# An antibody Fv against a FeoA-like domain

The starting design is an antibody Fv whose VH and VL loops lie across the strands and adjoining loops of its target, the ferrous iron transporter FeoA-like domain-containing protein.

Target: MAAVRKRLSELRPGEVGTVVGYADAPSWLKRRLVEMGLSKGTTVKMVRNAPLKDPIEFEVRGYNVSIQRERAEVVLVEVVGYDSPDSGAGGERGASD

Starting design: VH: QVQLKQSGPGLVQPGGSLSITCTVSGFSLTSLSVHWVRQSPGKGLEWLGVIYDDGDVDYNTPFTSRLSINKDNSKSQVFFKMNSLQSNDTAIYYCARADKGHIMLPAYWGQGTLVTVSA VL: DIQMTQSPVILSVSPGERVSFSCRASQSIYNLLHWYQQRTNGSPRLLIKYASTLVSGIPSRFSGSGSGTDFTLSINSVESEDIADYYCQQSNSGLVTFGAGTKLELK

In silico complex, binder last:
């Protein structure tokens, strides 16, 4: 399976990515994303969109986090696999942004 | 052909410094990351850190204060330096190119460099 | 931190037998589990990536399965060249962690 690079906002439910960098974004936003745990090498699973497609729910380090689509747009990931969207920890936990 | 060739074995006094050069061919250091891993009888395979394609580095937490990884993209060389070695740092040290599709997967490994720390 | 537990420590088999290696993660790592072979005096050789994807050039007698926390590497008919140490490695959560290895030896 060939690797695919996407924006974090482009992951489909169940897709698993590894953070590889950040697109054109101000330094305060990159700092905030790192504080939320979205540093290089971090694994992120797309779980679901909220009903209005914003924010997007991801699983990071075993917890569900909600990230605004605009902010997810600046995170670059390599798609490394697939896992069922609902097989993780479940309930809402961790940082919301 | 992907190759990672490491500088030769080292004998280090306690408290001394270790330097290893990893010379790569068959890929560009501007495109793919390089990991460092060591192997010892006591701790097995132990990840030390990575230098990314853009020059950023991440180190495994126990090594952050004494490990430095740098590179020269034009010479296709990665430089590993570790300070304050003690006897439990005796190991074979490897550089490894990341998988093209997974930045955190060491896929192609160098031949290893035996480093002995003796009193 | 994610701990990787390999069992057993040693597998003793006769040529032609099927053998399986176990690797367990202390928490879910999805399919981010990779298998390596290391022959005496050799460097680690990547066999399987993403739990089940056979690396190009690796013999088809090797296979991998599992997801989440429990993973298996299998050799369906062991050959003498397969005598080596086998390691699992996880790549979840921004860290690279290896298991302690399983030694495959001939009876």
């Amino acid at each position: 399976m060939a690797a695919v690079r996407k924006r974090l906002s482009e992951l489909r439910p169940g897709e698993v990515g590894t953070v590889v960098g950040y697109a054109d974004a101000p330094s305060w936003l990159k700092r905030r994303l790192v504080e939320m745990g979205l540093s290089k090498g971090t694994t992120v699973k797309m779980v679901r969109n909220a009903p209005l497609k914003d924010p997007i729910e991801f699983e990071v380090r075993g917890y569900n986090v909600s990230i605004q689509r605009e902010r997810a747009e600046v995170v670059l990931v390599e798609v490394v696999g697939y896992d069922s969207p609902d097989s993780g920890a479940g309930g809402e936990r961790g940082a919301s942004d | 052909q992907v190759q990672l060739k490491q500088s030769g074995p080292g004998l280090v006094q306690p408290g001394g410094s270790l330097s290893i050069t990893c010379t790569v061919s068959g890929f560009s250091l501007t495109s793919l990351s390089v990991h460092w891993v060591r192997q010892s009888p006591g701790k097995g395979l132990e990840w030390l850190g990575v230098i990314y394609d853009d020059g950023d580095v991440d180190y495994n937490t126990p090594f952050t204060s004494r490990l430095s990884i740098n590179k020269d993209n034009s010479k296709s060389q990665v430089f590993f330096k570790m300070n304050s070695l003690q006897s439990n740092d005796t190991a074979i040290y490897y550089c490894a190119r990341a998988d093209k599709g997974h930045i955190m997967l060491p896929a192609y490994w160098g031949q290893g460099t035996l480093v002995t720390v003796s009193a | 931190d994610i701990q990787m537990t390999q069992s057993p420590v040693i597998l003793s088999v006769s040529p032609g037998e099927r053998v399986s290696f176990s690797c367990r993660a202390s928490q879910s790592i999805y399919n981010l589990l990779h298998w390596y072979q290391q022959r005496t005096n050799g460097s680690p050789r990547l066999l399987i990536k993403y739990a089940s994807t056979l690396v190009s050039g690796i013999p088809s007698r090797f296979s991998g399965s599992g997801s989440g926390t429990d993973f298996t590497l299998s050799i369906n008919s062991v050959e003498s060249e397969d005598i080596a140490d086998y390691y699992c490695q996880q790549s979840n959560s921004g860290l690279v962690t290896f298991g302690a290895g399983t030694k495959l030896e001939l009876k």

Numbering is sequential along each chain. All structures here, and every gain, loss or tie, are computed estimates rather than measurements.

VH CDR-H2 gathers around target Lys40, while CDR-H3 covers target Thr18, Val20, Gly41 and Val80. The VL loops meet the strand bearing target Thr43 and Lys45 and reach target Arg61. Each trial is compared with the parent sequence, the best design so far.

## The VH loops and their VL neighbours

Trial 1. What follows from VH Y52F in CDR-H2 together with VH K100P in CDR-H3?

Result: The pair comes out ahead in the prediction and is carried forward. Phe52 lies against target Lys40 as tyrosine did, and VH Asp56 now packs there too. Lys100 only grazed target Glu78; Pro100 grazes it and Ala3. Proline may stiffen the loop, but this trial cannot divide the credit.

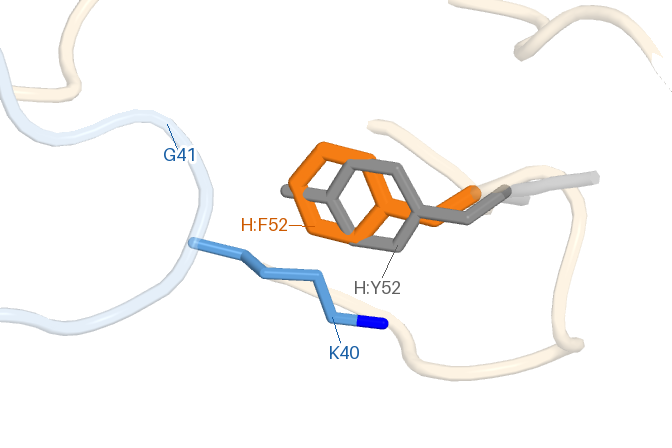
VH Y52F beside target Lys40 and Gly41, with the old side chain gray, the new one orange and target residues blue. Each close-up shows one of several predicted models, with close polar atoms joined by dashes; the text counts only contacts that most of the models share.

Trial 2. What if VH F52Y restores the hydroxyl?

Result: The variant comes out behind, so Phe52 stays. Either ring rests on target Lys40, but VH Asp56 loses its packing there. In this setting, the hydroxyl seems to add nothing useful beside the lysine's hydrocarbon stem.

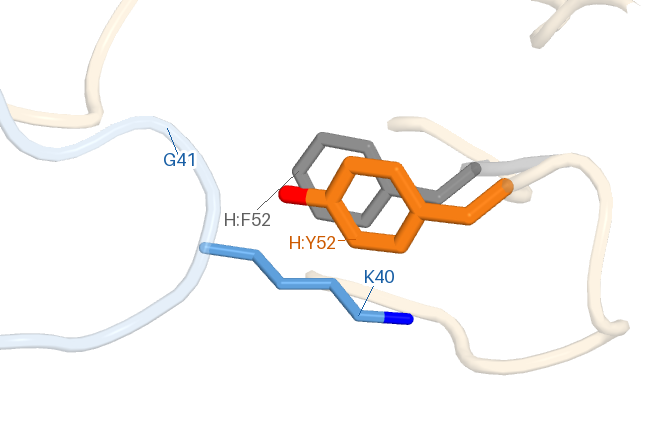
VH F52Y with target Lys40 and Gly41.

Trial 3. How do VH I103L in CDR-H3 and VL L32T in CDR-L1 fare?

Result: They fall far behind, with no reliable pose predicted. In the parent sequence, Ile103 sits on target Thr18 and Val20 and bonds through its backbone to Glu78, while Leu32 covers target Thr43 and Val80. Shifting one branch point and shortening the other side chain could spoil either fit.

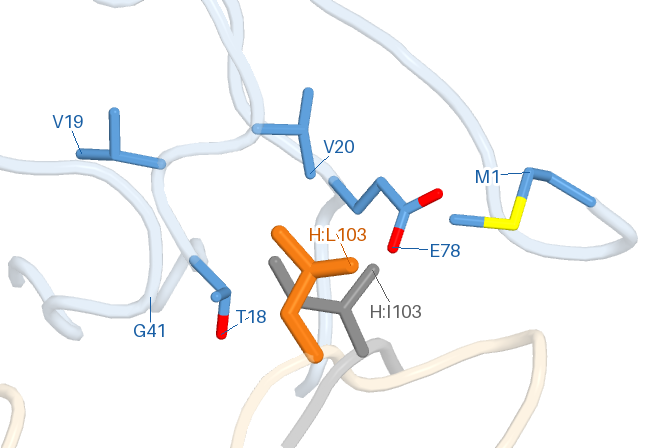
VH I103L with target Thr18, Val20 and Glu78.

Trial 4. What does VL N92S do in CDR-L3?

Result: Serine comes out ahead and joins the parent sequence. Asn92 packed against target Thr43 and hydrogen-bonded to it. Ser92 instead uses its backbone to bond with both the backbone and side chain of Thr43. A smaller residue plausibly lets the loop settle against the strand.

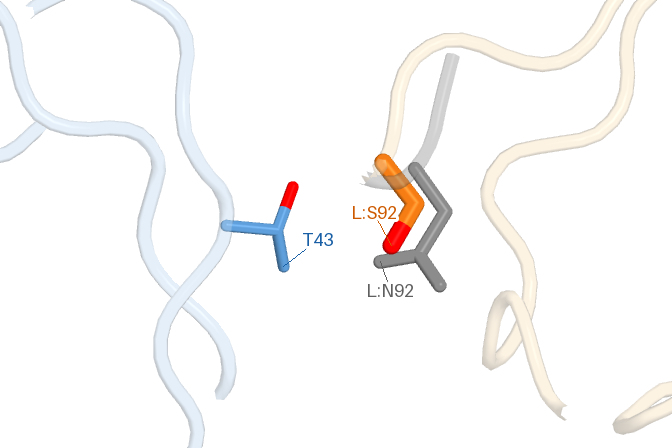
VL N92S beside target Thr43.

Trial 5. Does VH D58S in CDR-H2 make a difference?

Result: The prediction puts it ahead, and it is kept. Neither residue touches the target steadily, and VH Asp56 actually loses its packing on target Lys40. Removing a charge from this acidic loop might ease internal repulsion, but the contacts do not explain the gain.

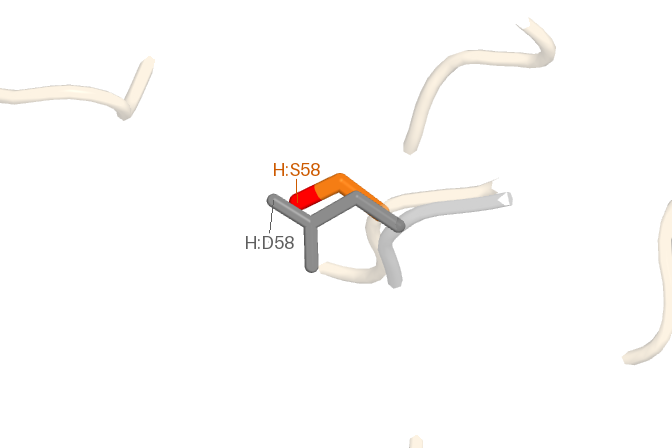
VH D58S, with no target residue near enough to draw.

Trial 6. What about VH M104H in CDR-H3?

Result: Histidine comes out behind and is dropped. Like methionine, it lies on target Gly41. VH Ile103 gains contact with Gly41 and VL Ser92 gains a hydrogen bond to target Thr43, but VL Tyr30 leaves Thr43 and VH Pro100 leaves target Met1. Flexible methionine may fit the flat glycine surface better than a polar ring.

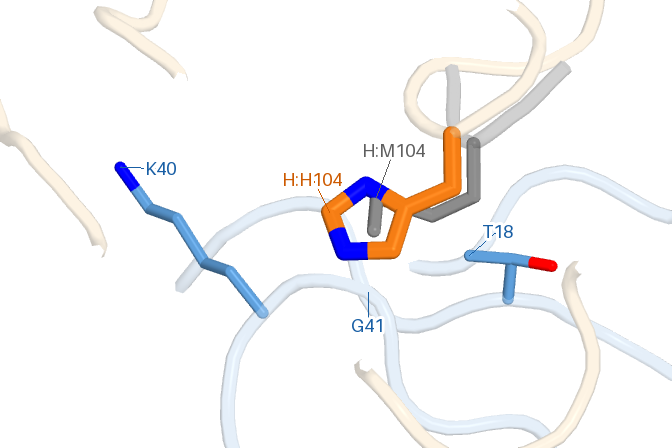
VH M104H with target Thr18, Lys40 and Gly41.

## The contacts around Arg61 and Lys40

Trial 7. How does VL L32S combine with VL S93Q in CDR-L3?

Result: The combination lands far behind. Gln93 keeps the backbone bond to target Arg61 and adds packing, and VL Asn31 bonds to the backbone of target Val80. However, Ser32 scarcely reaches target Thr43 and Val80, which leucine covered. VH also loses its Asp53 salt bridge to target Arg5 and packing on target Met1 and Thr18. Lost hydrophobic cover is a likely, though untested, cause.

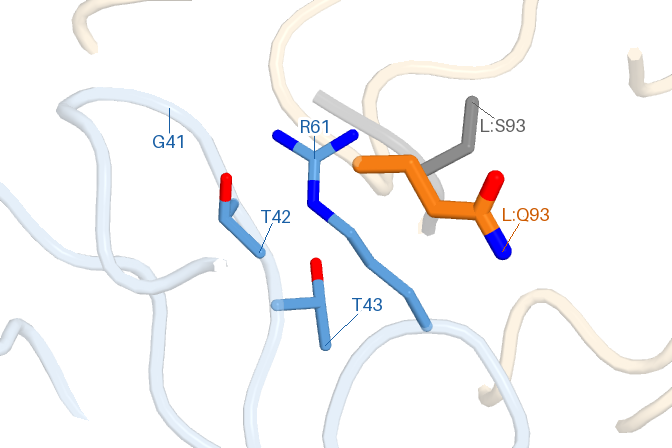
VL S93Q with target Thr43 and Arg61.

Trial 8. What happens with VH D54N and, in CDR-L2, VL Y50F?

Result: They come out about level, leaving the parent sequence unchanged. Neutral Asn54 trades a salt bridge with target Lys40 for a hydrogen bond, and the bridge from VH Asp53 to target Arg5 disappears. Phe50 rests on target Val80, which tyrosine only brushed in the parent. Opposing effects may cancel.

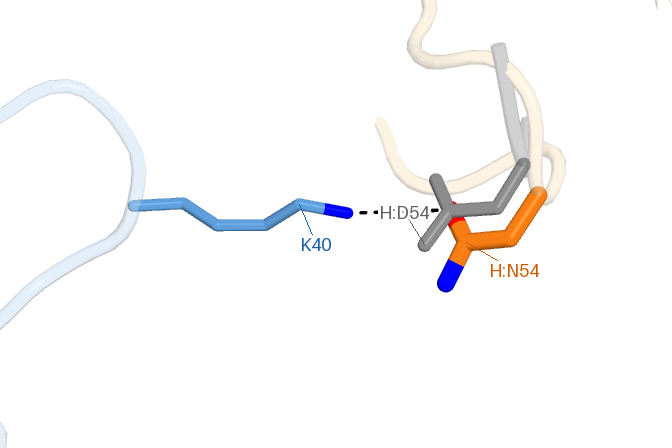
VH D54N beside target Lys40.

Trial 9. And VL S93I alone?

Result: The prediction is essentially a tie, so serine stays. Ile93 retains the backbone bond to target Arg61 and adds packing there. VH Asp56 regains packing on target Lys40, while VH Pro100 leaves target Met1. Simply touching more of the arginine appears insufficient.

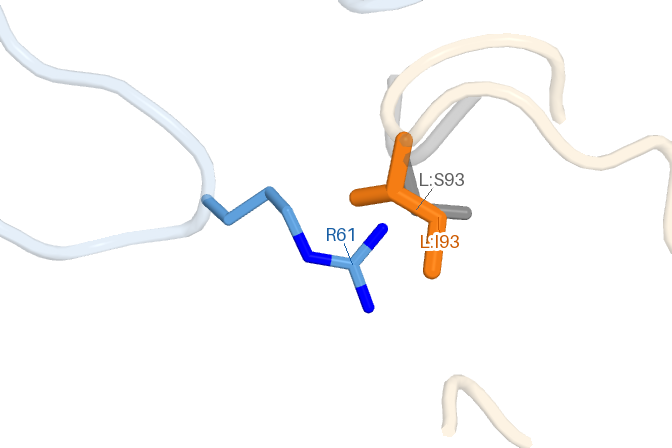
VL S93I beside target Arg61.

Trial 10. Where do VH F52E and VH G101K take the design?

Result: It comes out far behind, without a trustworthy pose. Glu52 could in principle pair with target Lys40, but it removes the ring and adds another acid to CDR-H2. Lys101 puts a long chain where glycine just skimmed target Ala3, Glu78 and Val80. Either replacement could be responsible.

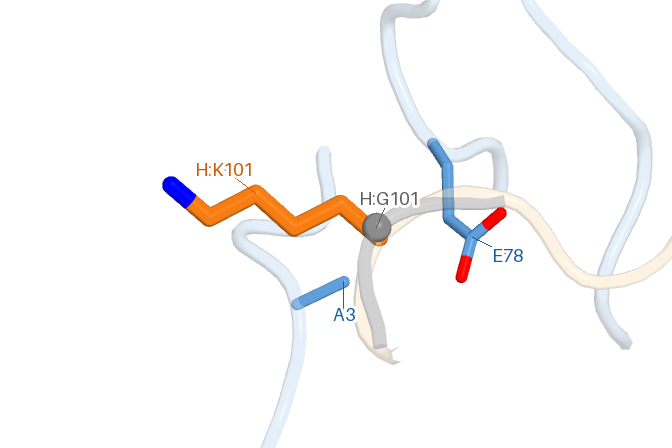
VH G101K, laid onto the parent's pose, with target Ala3 and Glu78.

Trial 11. What comes of VH I103G with VL G94M?

Result: This pair trails far behind, and its placement is uncertain. Gly103 removes the side chain that covered target Thr18 and Val20. Met94 adds bulk where glycine lightly met target Gly41 and Thr42. A cavity, crowding or both may be at work.

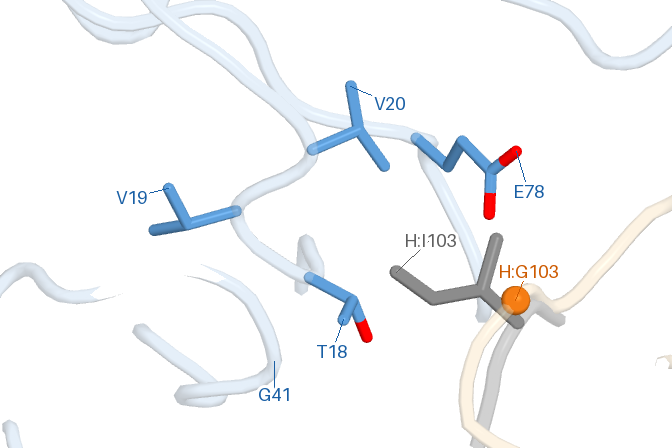
VH I103G with target Thr18, Val20 and Glu78.

Trial 12. How does VL Y50F fare alongside VL S93W?

Result: Together they come out ahead and enter the parent sequence. Phe50 again firms up contact with target Val80, and Trp93 packs on target Arg61 in place of serine's backbone bond. VL Ser92 loses its backbone bonds to target Thr43, and VH Asp53 its bridge to target Arg5. A broad aromatic face suits arginine's flat, charged group, but neither replacement is tested alone.

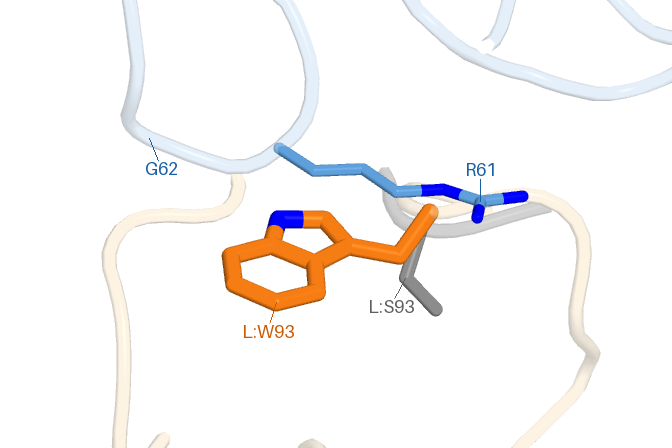
VL S93W with target Arg61 and Gly62.

## The Thr43 strand and the Lys40 loop

Trial 13. What do two leucines, VH F52L and VL S92L, bring?

Result: The prediction places them far behind. Leu52 still touches target Lys40, and VH Ile103 gains contact with target Gly41. Leu92 packs on target Thr43 but gives up the hydrogen bond serine's side chain now makes there. Losing that bond, or the flat ring at 52, may account for the drop.

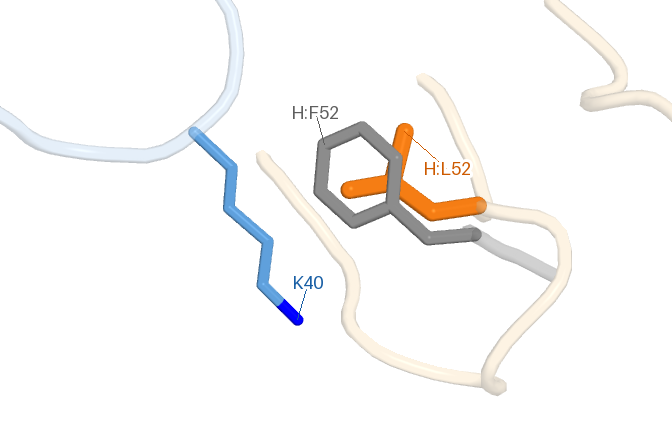
VH F52L beside target Lys40.

Trial 14. What about VH G101S with VL Y30F in CDR-L1?

Result: They come out roughly even and are not kept. Ser101 skims the same target residues as glycine. Phe30 preserves packing on target Val16, Thr43, Lys45 and Asp83, and touches Glu59 instead of hydrogen-bonding to it. VL Ser92 recovers its backbone bonds to Thr43. The ring at 30 seems to matter more than its hydroxyl.

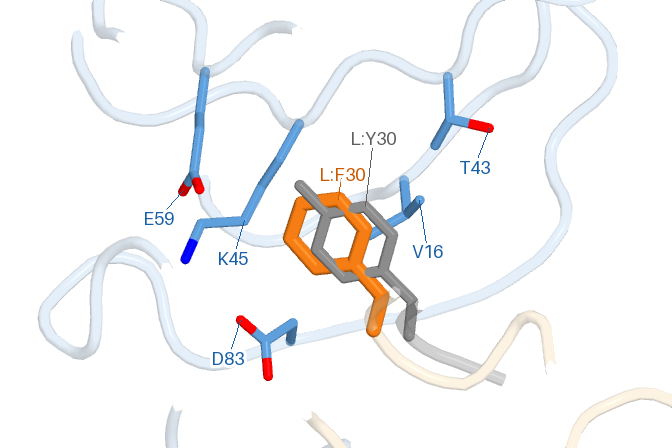
VL Y30F with target Val16, Thr43, Lys45, Glu59 and Asp83.

Trial 15. How do VL Y30K and, in CDR-L3, VL S91P perform?

Result: They come out far behind. Lys30 turns tyrosine's hydrogen bond to target Glu59 into a salt bridge, but loses packing on target Thr43. Pro91 grazes only target Gly41, whereas serine also grazed Thr43. The missing ring or a distorted loop may outweigh the new charge pair.

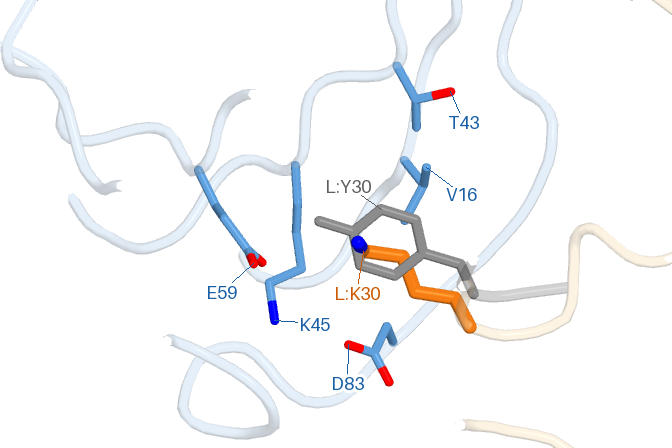
VL Y30K with target Val16, Thr43, Lys45, Glu59 and Asp83.

Trial 16. What does VH F52Y do in the current parent sequence?

Result: It comes out about level, and Phe52 remains. Both rings pack on target Lys40. Set beside trial 2, this suggests that phenylalanine's advantage depends on the surrounding sequence.

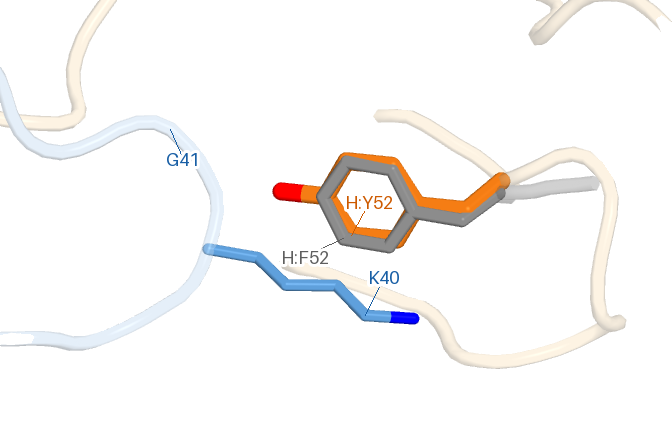
VH F52Y next to target Lys40 and Gly41.

## The whole interface

The best design comes from trial 12 and carries VH Y52F, D58S and K100P with VL Y50F, N92S and S93W. It comes out far ahead of the start in the prediction, with a confidently modelled interface.

Final design: VH: QVQLKQSGPGLVQPGGSLSITCTVSGFSLTSLSVHWVRQSPGKGLEWLGVIFDDGDVSYNTPFTSRLSINKDNSKSQVFFKMNSLQSNDTAIYYCARADPGHIMLPAYWGQGTLVTVSA VL: DIQMTQSPVILSVSPGERVSFSCRASQSIYNLLHWYQQRTNGSPRLLIKFASTLVSGIPSRFSGSGSGTDFTLSINSVESEDIADYYCQQSSWGLVTFGAGTKLELK

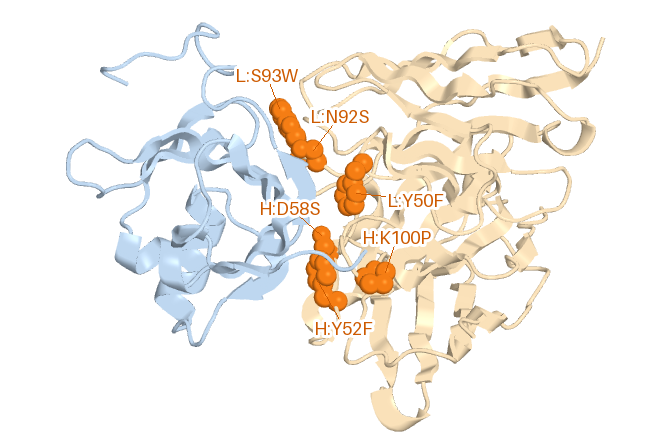
The final complex, with the target pale blue, the binder pale orange and side chains that differ from the start shown as orange spheres.

The predictions favor an aromatic ring at VH 52 against target Lys40, flanked by VH Asp54 and Asp56. They favor hydrophobic cover from VH Ile103 over target Thr18 and Val20, VH Met104 over Gly41, and VL Leu32 and Phe50 over Val80. Around target Thr43 they prefer a ring at VL 30 and a small hydrogen-bonding residue at VL 92. VL Trp93 on target Arg61 is favored in company with Phe50.

The predictions discourage histidine at VH 104. More tentatively, since these replacements come in pairs, they discourage shrinking or reshaping the hydrophobic anchors, trading rings for charges, placing long side chains at VH 101 or VL 94, and putting proline at VL 91.